Engineer: This site mixes exposed aromatic and aliphatic side chains with several arginines, on helices and loops. How does a nanobody cover the oily parts without stranding the charges? The target is a methyltransferase domain-containing protein from an Acidimicrobiia bacterium.

Target sequence: MDTQPWSRFRAGLYSILFRAPKTNRLLVDLAGLSPADRVLDIGCGPGAAVRMAAEVAAESVGVDRADPMIDIARRRSRGLGNVRFEVGSAEALPFPDGAFTIVLAAHSFHHWEDRRAGLAEVARVLADGGRLLILEQYGKKHGLNDAQAATVQADMEELGFGGVKPAKHDKQLLISGDAGP

Starting nanobody: QVQLQESGGGLVQAGGSLRLSCAASGGTFVILAMGWFRQAPGKEREFVAASIVANGKTYYADSVRGRFTISRDNAKNTVYLEMNSLKPEDTAVYYCAAWATPLDSEDDNLLYTFWGQGTQVTVSS

Computed backbone of the complex, before any changes:
């Protein structure tokens, strides 16, 4: 029975489609949103976390490099006046400087082609005192281990983020930081 | 609903080649992957090959790796299976499959599998 290629295909397909509802809820809860927040979710997929954030935040925006994901996100978010979606990459965010108070990246950061360039773009689009939250599976092939987290922390500090701290949250790794003045 | 239209099956001698195609239609779904399964008489349906739309990554059963090639025309939602060095053991009904999600759904995690009617491939000695 040749089941291993089938299993790898299913895992690959589900990794593109699924950020589990629990993961989306955790990310939004950890963000600690207020009604004044302007949120960006990088790697938003079909937009579930963007819609959850929109329940509290003034504006909630999703970006994903996959056109089909953005088509789904827009269709499923019709009728919500404070959400929008754009096709784009972390390395070249199609947004102006200081547009957001919170940037989220869950289970997407490990897919960025140039992590330092992406972090620089995040620093650019964050307003002064804005926050970045990166959430990844801990120690997994499709996540971050301790050495990788240390590199991300160092890169964020070099780019001017303050209060950078990796923290474990169940089987997830949260790396968060504040944009400088 | 996604409808799948297969073509290209037939009779071929061992060592020969055959190209299957499968066109997907259904404007209320987004196709996320397409692929092929096969079923010989009296046997379970088995995975042959698949391609993921977003990243172009391909997957092959070990029994066909190096002999079969899956490819996709994104503009036409069409998947192809190029079958070379065919063996009598490749004789089966070949089914196209598509994995898709509805454009308009409250459940962000829905994934459906749609199947074609199948096309017979017969490899003679």
């Amino acid at each position: 029975m040749d089941t291993q290629p089938w299993s790898r295909f299913r895992a690959g397909l589900y990794s593109i489609l699924f950020r589990a509802p629990k993961t989306n809820r955790l990310l939004v809860d950890l963000a600690g949103l207020s009604p004044a927040d302007r949120v960006l979710d990088i790697g938003c997929g079909p937009g579930a976390a963007v819609r959850m954030a929109a329940e509290v935040a003034a504006e909630s925006v999703g970006v994903d490099r996959a056109d089909p994901m953005i088509d789904i996100a827009r269709r499923r978010s019709r009728g919500l006046g404070n959400v929008r979606f754009e096709v784009g990459s972390a390395e070249a965010l199609p947004f102006p400087d200081g547009a957001f108070t919170i940037v989220l990246a869950a289970h997407s950061f490990h897919h960025w082609e140039d992590r330092r360039a992406g972090l620089a773009e995040v620093a650019r689009v964050l307003a002064d005192g804005g926050r970045l939250l990166i959430l990844e599976q801990y120690g997994k092939k499709h996540g971050l281990n301790d050495a990788q987290a240390a590199t991300v922390q160092a890169d964020m500090e070099e780019l001017g983020f303050g209060g950078v701290k990796p923290a474990k949250h169940d089987k997830q790794l949260l790396i968060s930081g504040d944009a400088g003045p | 609903q996604v409808q799948l239209q297969e073509s290209g099956g037939g009779l071929v001698q061992a060592g020969g080649s055959l190209r299957l195609s499968c066109a997907a239609s259904g404007g209320t779904f987004v196709i996320l992957a397409m692929g092929w399964f096969r079923q010989a008489p009296g046997k379970e349906r088995e995975f042959v090959a698949a391609s993921i739309v977003a990243n172009g990554k391909t997957y092959y059963a070990d029994s066909v790796r190096g002999r079969f090639t899956i490819s996709r025309d994104n503009a036409k939602n069409t998947v192809y299976l190029e079958m070379n060095s065919l063996k009598p053991e490749d004789t089966a009904v070949y089914y196209c499959a598509a994995w898709a999600t509805p454009l308009d759904s409250e459940d962000d995690n829905l994934l459906y599998t749609f199947w074609g009617q199948g096309t017979q491939v017969t490899v003679s000695s």

Analyst: Every structure and change in binding here is a computed prediction, unconfirmed by measurement. Numbering is sequential along each chain, not by antibody convention.

Initially, the binder's CDR2, framework and Trp99 cover the target's Trp6, Phe9, Leu13 and Ile16, while CDR3 also reaches target Arg51, Arg75 and Arg76. Each step mutates the working design, the best binder so far, and is compared with it.

Engineer: What happens with L32R and N109F?

Analyst: The pair ranks lower. In CDR1, arginine keeps leucine's contact with target Leu17 but brings charge to an oily spot. In CDR3, phenylalanine retains target Phe18 and trades Pro21 for His107. The binder shifts, and its Thr101 loses a hydrogen bond to target Arg76.

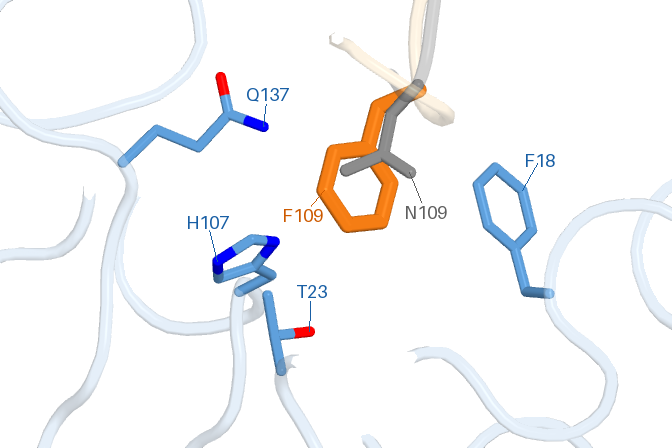
N109F near target Phe18 and His107, with the old binder overlaid on the new pose (old side chain gray, new orange, target residues blue). The close-ups each come from a single predicted structure, whose polar contacts are dashed; the text follows the consensus of the predictions, so the two can differ.

Engineer: And W99M with D108Q, both in CDR3?

Analyst: They are predicted to weaken binding, and no reliable pose emerges. Binder Trp99 covered target Trp6, Phe9 and Leu13, while Asp108 formed salt bridges with target Arg51 and Arg76. Losing either the broad ring or the charge could be responsible.

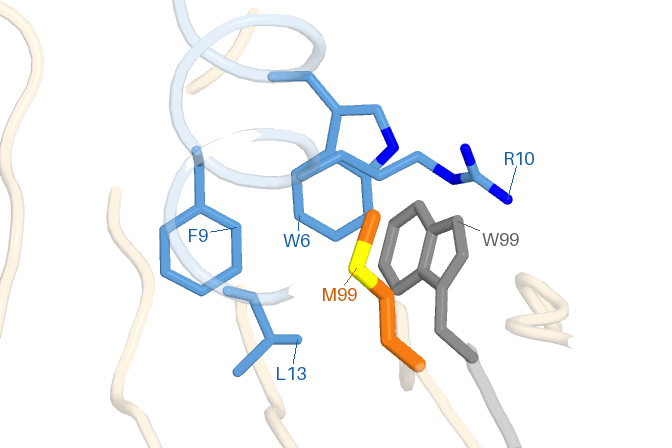
W99M with target Trp6, Phe9, Arg10 and Leu13.

Engineer: What about V30F, N55R and L103V?

Analyst: This combination comes out ahead in the prediction and becomes the working design. In CDR1, Phe30 keeps target Ile72 and exchanges Pro68 for Asp71 and Arg75. In CDR2, asparagine simply rested against target Ile16; arginine adds a hydrogen bond to its backbone and a salt bridge to target Asp64. Binder Val103 gives up most of leucine's contact with the helix carrying target Arg75. No mutation can be credited alone.

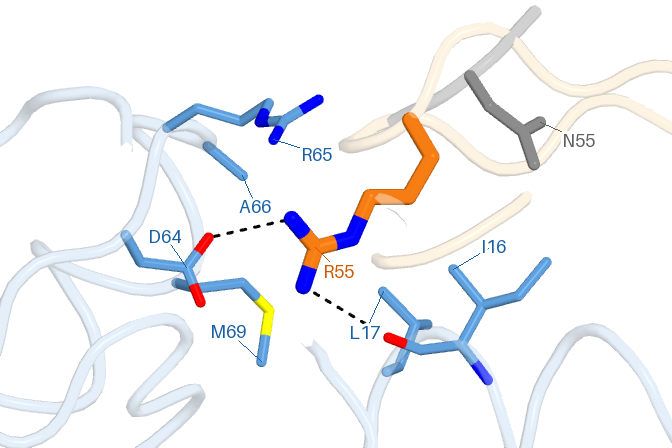
N55R with target Ile16, Leu17 and Asp64.

Engineer: How do L32M and R55K compare?

Analyst: They rank lower. Methionine keeps target Ile72 but swaps Leu17 and Phe18 for Ile16 and Met69. Lysine hydrogen-bonds to target Ser15, abandoning the Ile16 backbone and Asp64. Arginine's forked tip may bridge those partners better than a single amine.

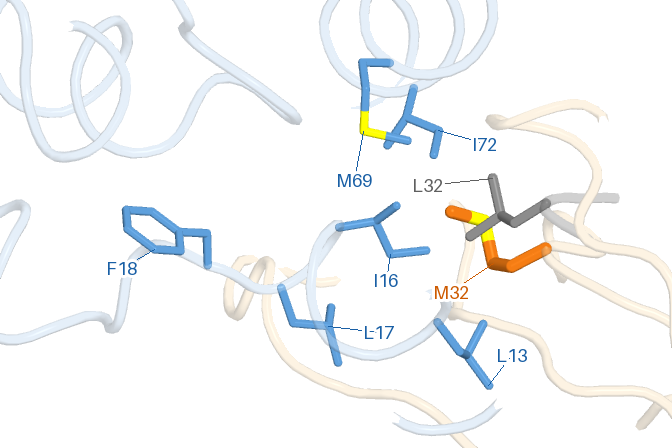
L32M with target Ile16, Leu17, Phe18, Met69 and Ile72.

Engineer: Suppose the only mutation is I52V, in CDR2.

Analyst: The prediction puts it behind. Isoleucine reached target Phe9, Leu13, Ile16 and Leu17, whereas valine holds only Leu13. One carbon less apparently leaves this hydrophobic patch underfilled.

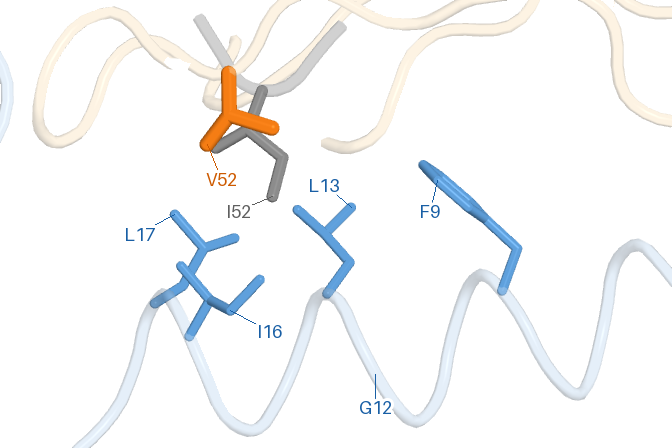
I52V with target Phe9, Leu13, Ile16 and Leu17.

Engineer: Next, F30I and N109P?

Analyst: Predicted binding weakens greatly. Of phenylalanine's target partners, isoleucine retains just Ile72. Proline still meets target Phe18 but loses Pro21 and asparagine's hydrogen bond to the Arg19 backbone. Binder Asp104 also loses its salt bridge to target Arg75, so proline may be distorting CDR3.

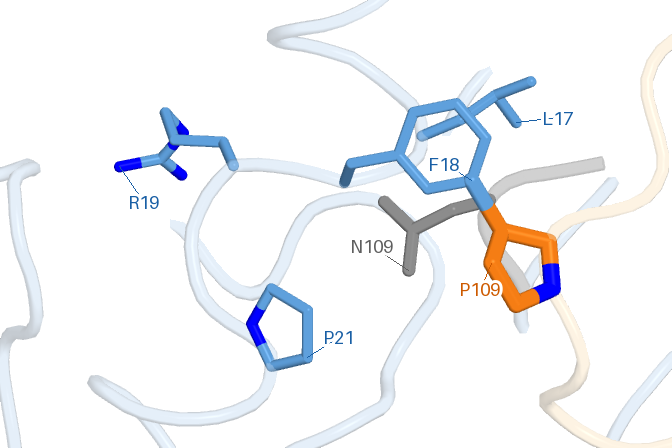
N109P with target Phe18, Arg19 and Pro21.

Engineer: What does D107V do in CDR3?

Analyst: It ranks lower. Both side chains only graze target Arg76, so direct contacts don't explain this. Farther away, binder Arg55 loses its hydrogen bond to target Ile16, suggesting an indirect effect.

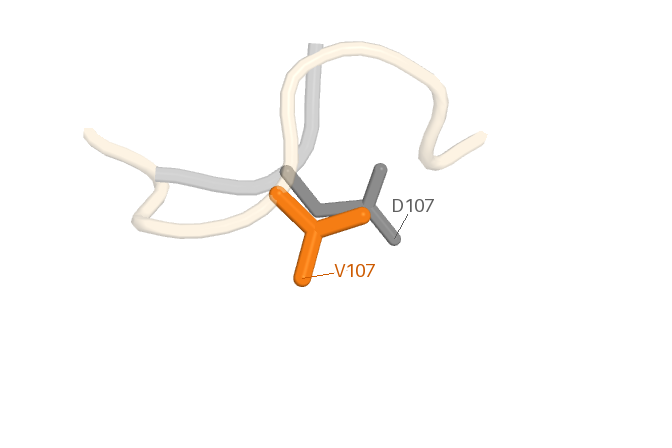
D107V, with no target residue close enough to draw.

Engineer: Take L32T, A50P and L111I together.

Analyst: They come out far behind in the prediction, without a dependable pose. Binder Leu32 lay against target Leu17, Phe18 and Ile72, Ala50 against Phe9, and Leu111 against Leu13, Tyr14 and Phe18. Added polarity, a constrained backbone or altered branching could each upset this nonpolar fit.

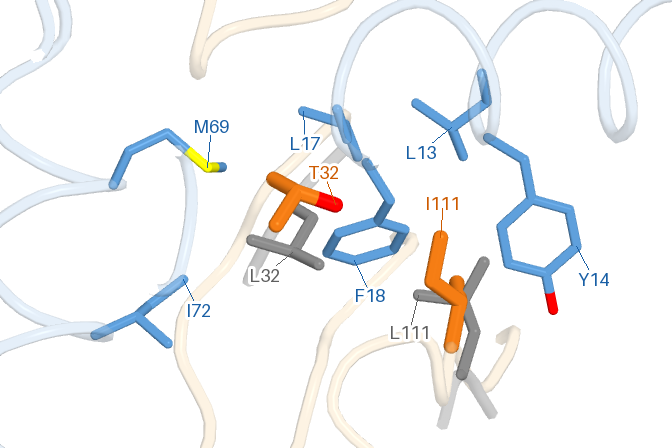
L111I and L32T with target Leu13, Tyr14, Leu17, Phe18 and Ile72.

Engineer: Where do I52N, V103S and D107G land?

Analyst: Much lower in the ranking. Binder positions 103 and 107 hardly engage the target before or after. Asparagine, however, merely brushes the patch that Ile52 filled. A polar amide probably suits it poorly, though glycine could also loosen CDR3.

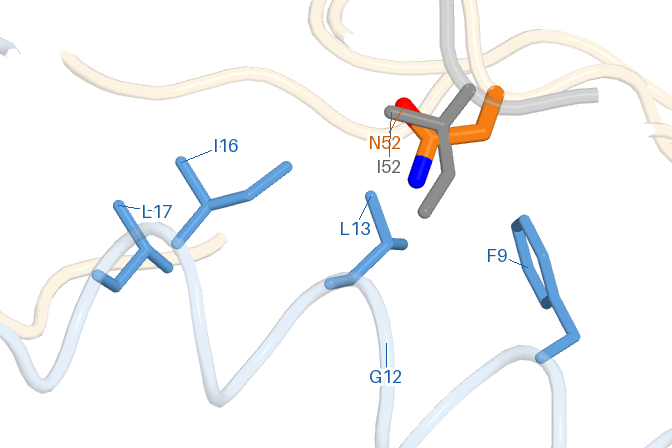
I52N with target Phe9, Leu13, Ile16 and Leu17.

Engineer: And S105H by itself?

Analyst: It is predicted to weaken binding. Binder Ser105 made a backbone hydrogen bond with target Arg76, which histidine scarcely reaches. The ring may keep this CDR3 turn from sitting close enough.

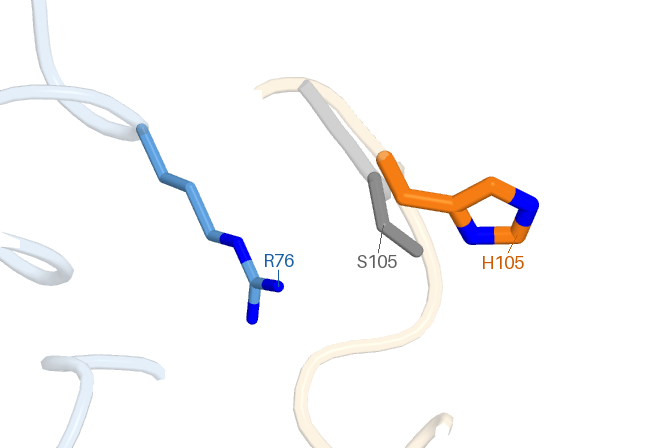
S105H with target Arg76.

Engineer: What follows from F30T, I52A and T101E?

Analyst: The variant ranks far lower, and its placement is uncertain. It shrinks the side chains that covered target Ile72 and Leu13, and replaces the threonine that hydrogen-bonded to target Arg76. Glutamate might complement arginine, but any benefit is hidden here.

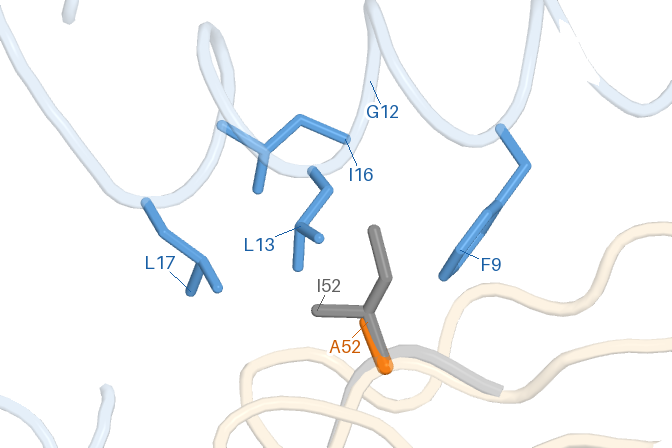
I52A, with the variant overlaid on the earlier pose, near target Phe9, Leu13, Ile16 and Leu17.

Engineer: How about F30L, P102E and L111R?

Analyst: These fall far behind in the prediction, with no trustworthy pose. They remove the ring beside target Arg75, change the proline whose backbone bonded to target Arg76, and put charge where leucine met target Leu13, Tyr14 and Phe18. Any of these could contribute.

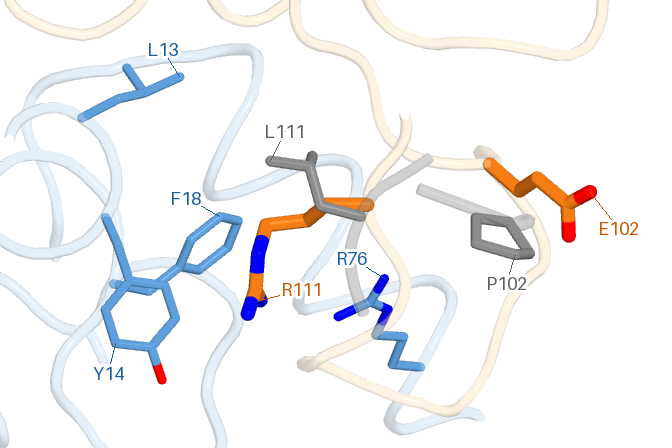
L111R and P102E with target Leu13, Tyr14, Phe18 and Arg76.

Engineer: What is the effect of A50V in CDR2?

Analyst: It is predicted to strengthen binding and joins the working design. Like alanine, valine touches target Phe9, presumably filling the space better. Its neighbours adjust: binder Phe37 gains that ring while Ile52 releases it, and Arg55 adds a hydrogen bond to the target's Leu17 backbone.

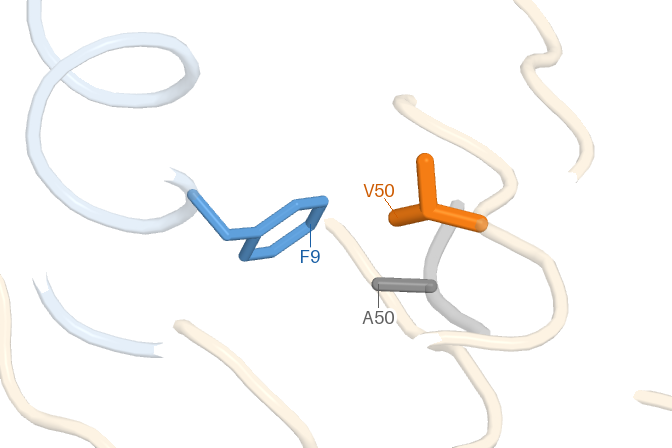
A50V with target Phe9.

Engineer: Then V103W with Y112H, both in CDR3?

Analyst: Together they rank higher and are carried forward. Valine now touches target Arg75, and so does tryptophan, whose broad ring could favor a cation–π interaction. Histidine skims target Arg10, where tyrosine had no steady partner, and binder Leu111 gains target Leu13. Neither mutation's share is isolated.

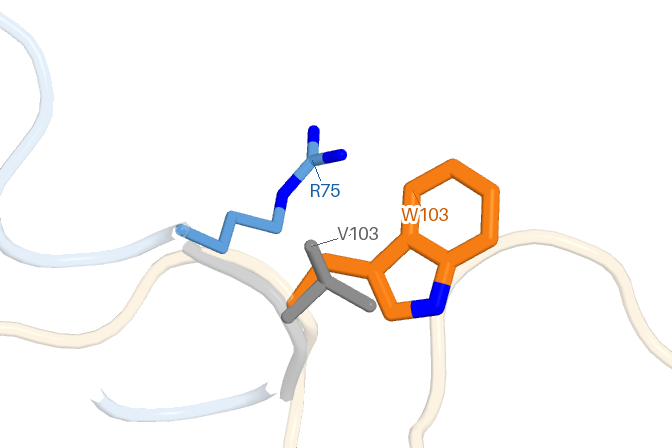
V103W with target Arg75.

Engineer: What about D108V alone?

Analyst: Binding is predicted to weaken sharply. Aspartate nestled against target Pro46 and Ala48, paired with Arg51 and Arg76, and made a backbone hydrogen bond with Arg76. Valine loses all this and only grazes target Tyr14. Even binder Arg55 leaves target Ile16 and Leu17, suggesting that the carboxylate helps position the whole nanobody.

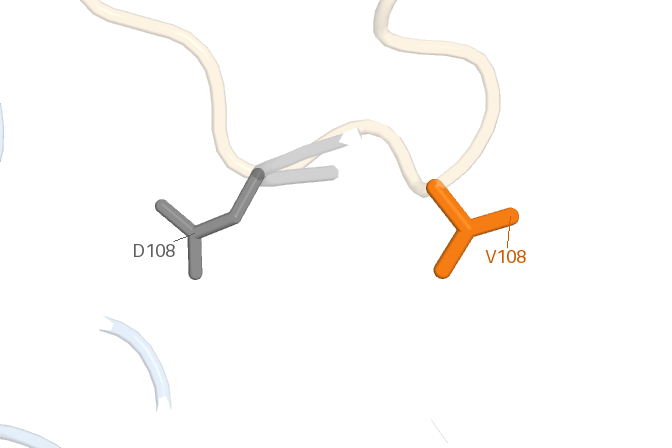
D108V, with the old binder overlaid on the new pose and no target residue close enough to draw.

Engineer: How do A33F, P102R and D108H fare?

Analyst: They rank far lower, with no convincing pose. Phenylalanine may crowd the spot where CDR1's alanine met target Leu13. Arginine replaces the proline bonded to target Arg76, bringing like charges together, and histidine cannot reproduce aspartate's salt bridges.

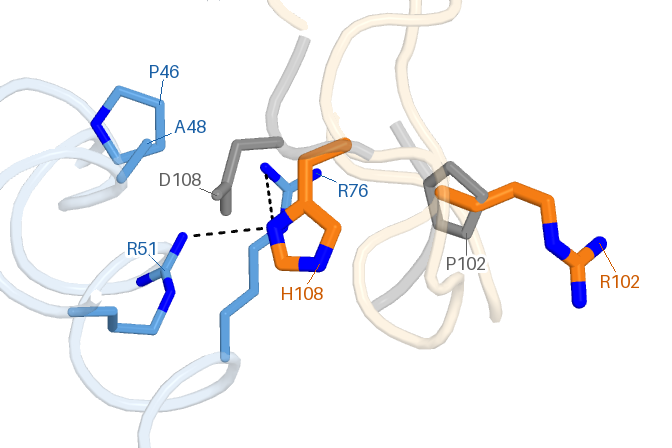
D108H and P102R with target Pro46, Ala48, Arg51 and Arg76.

Engineer: And F30V with L111R?

Analyst: The prediction places them far behind. Valine returns to target Pro68 and Ile72, giving up Asp71 and Arg75. Arginine loses leucine's contacts with target Leu13, Leu17 and Phe18 and its backbone hydrogen bond to Arg10, which it now just skims. Charge probably suits this oily surface poorly, although position 30 changes too.

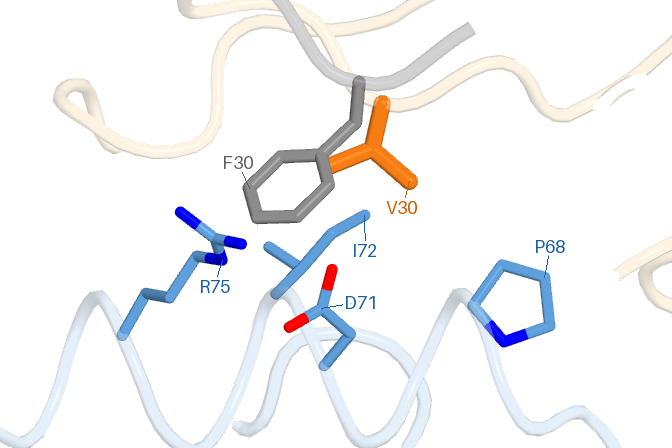
F30V with target Pro68, Asp71, Ile72 and Arg75.

Engineer: Which design is best overall?

Analyst: The one carrying V30F, A50V, N55R, L103W and Y112H relative to the start. It ranks far higher than the starting nanobody, with a confidently modelled interface.

Final sequence: QVQLQESGGGLVQAGGSLRLSCAASGGTFFILAMGWFRQAPGKEREFVAVSIVARGKTYYADSVRGRFTISRDNAKNTVYLEMNSLKPEDTAVYYCAAWATPWDSEDDNLLHTFWGQGTQVTVSS

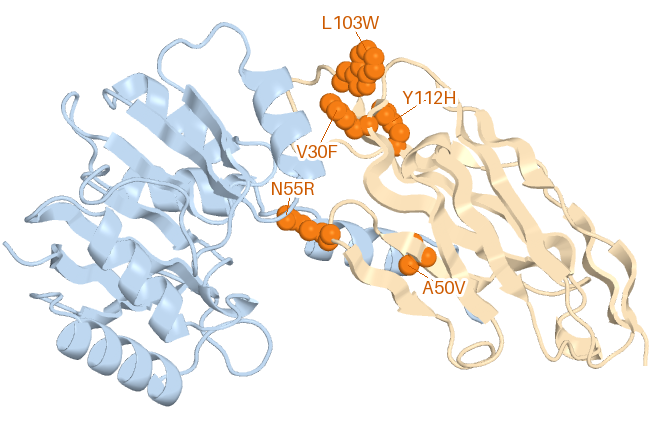
The final complex, with the target pale blue, the binder pale orange and side chains differing from the start as orange spheres.

Engineer: So what does this target want from a binder?

Analyst: The predictions favor well-fitted nonpolar side chains over target Phe9, Leu13, Ile16, Leu17 and Phe18: the binder's Leu32, Val50, Ile52, Trp99 and Leu111. Around that patch, they favor complementary charges, especially binder Asp108 against target Arg51 and Arg76, with Asp104 meeting target Arg75 and Arg55 reaching target Asp64 and the nearby backbone. Aromatic rings at binder positions 30 and 103 appear to suit the helix carrying target Arg75.

The clearest evidence, from single mutations, favors valine over alanine at binder position 50 and keeping Ile52, Ser105, Asp107 and Asp108; the other preferences rest on combined mutations and modelled contacts. The predictions argue against shrinking Ile52, neutralizing Asp108, adding bulk at 105, or placing polar or charged groups on the hydrophobic patch.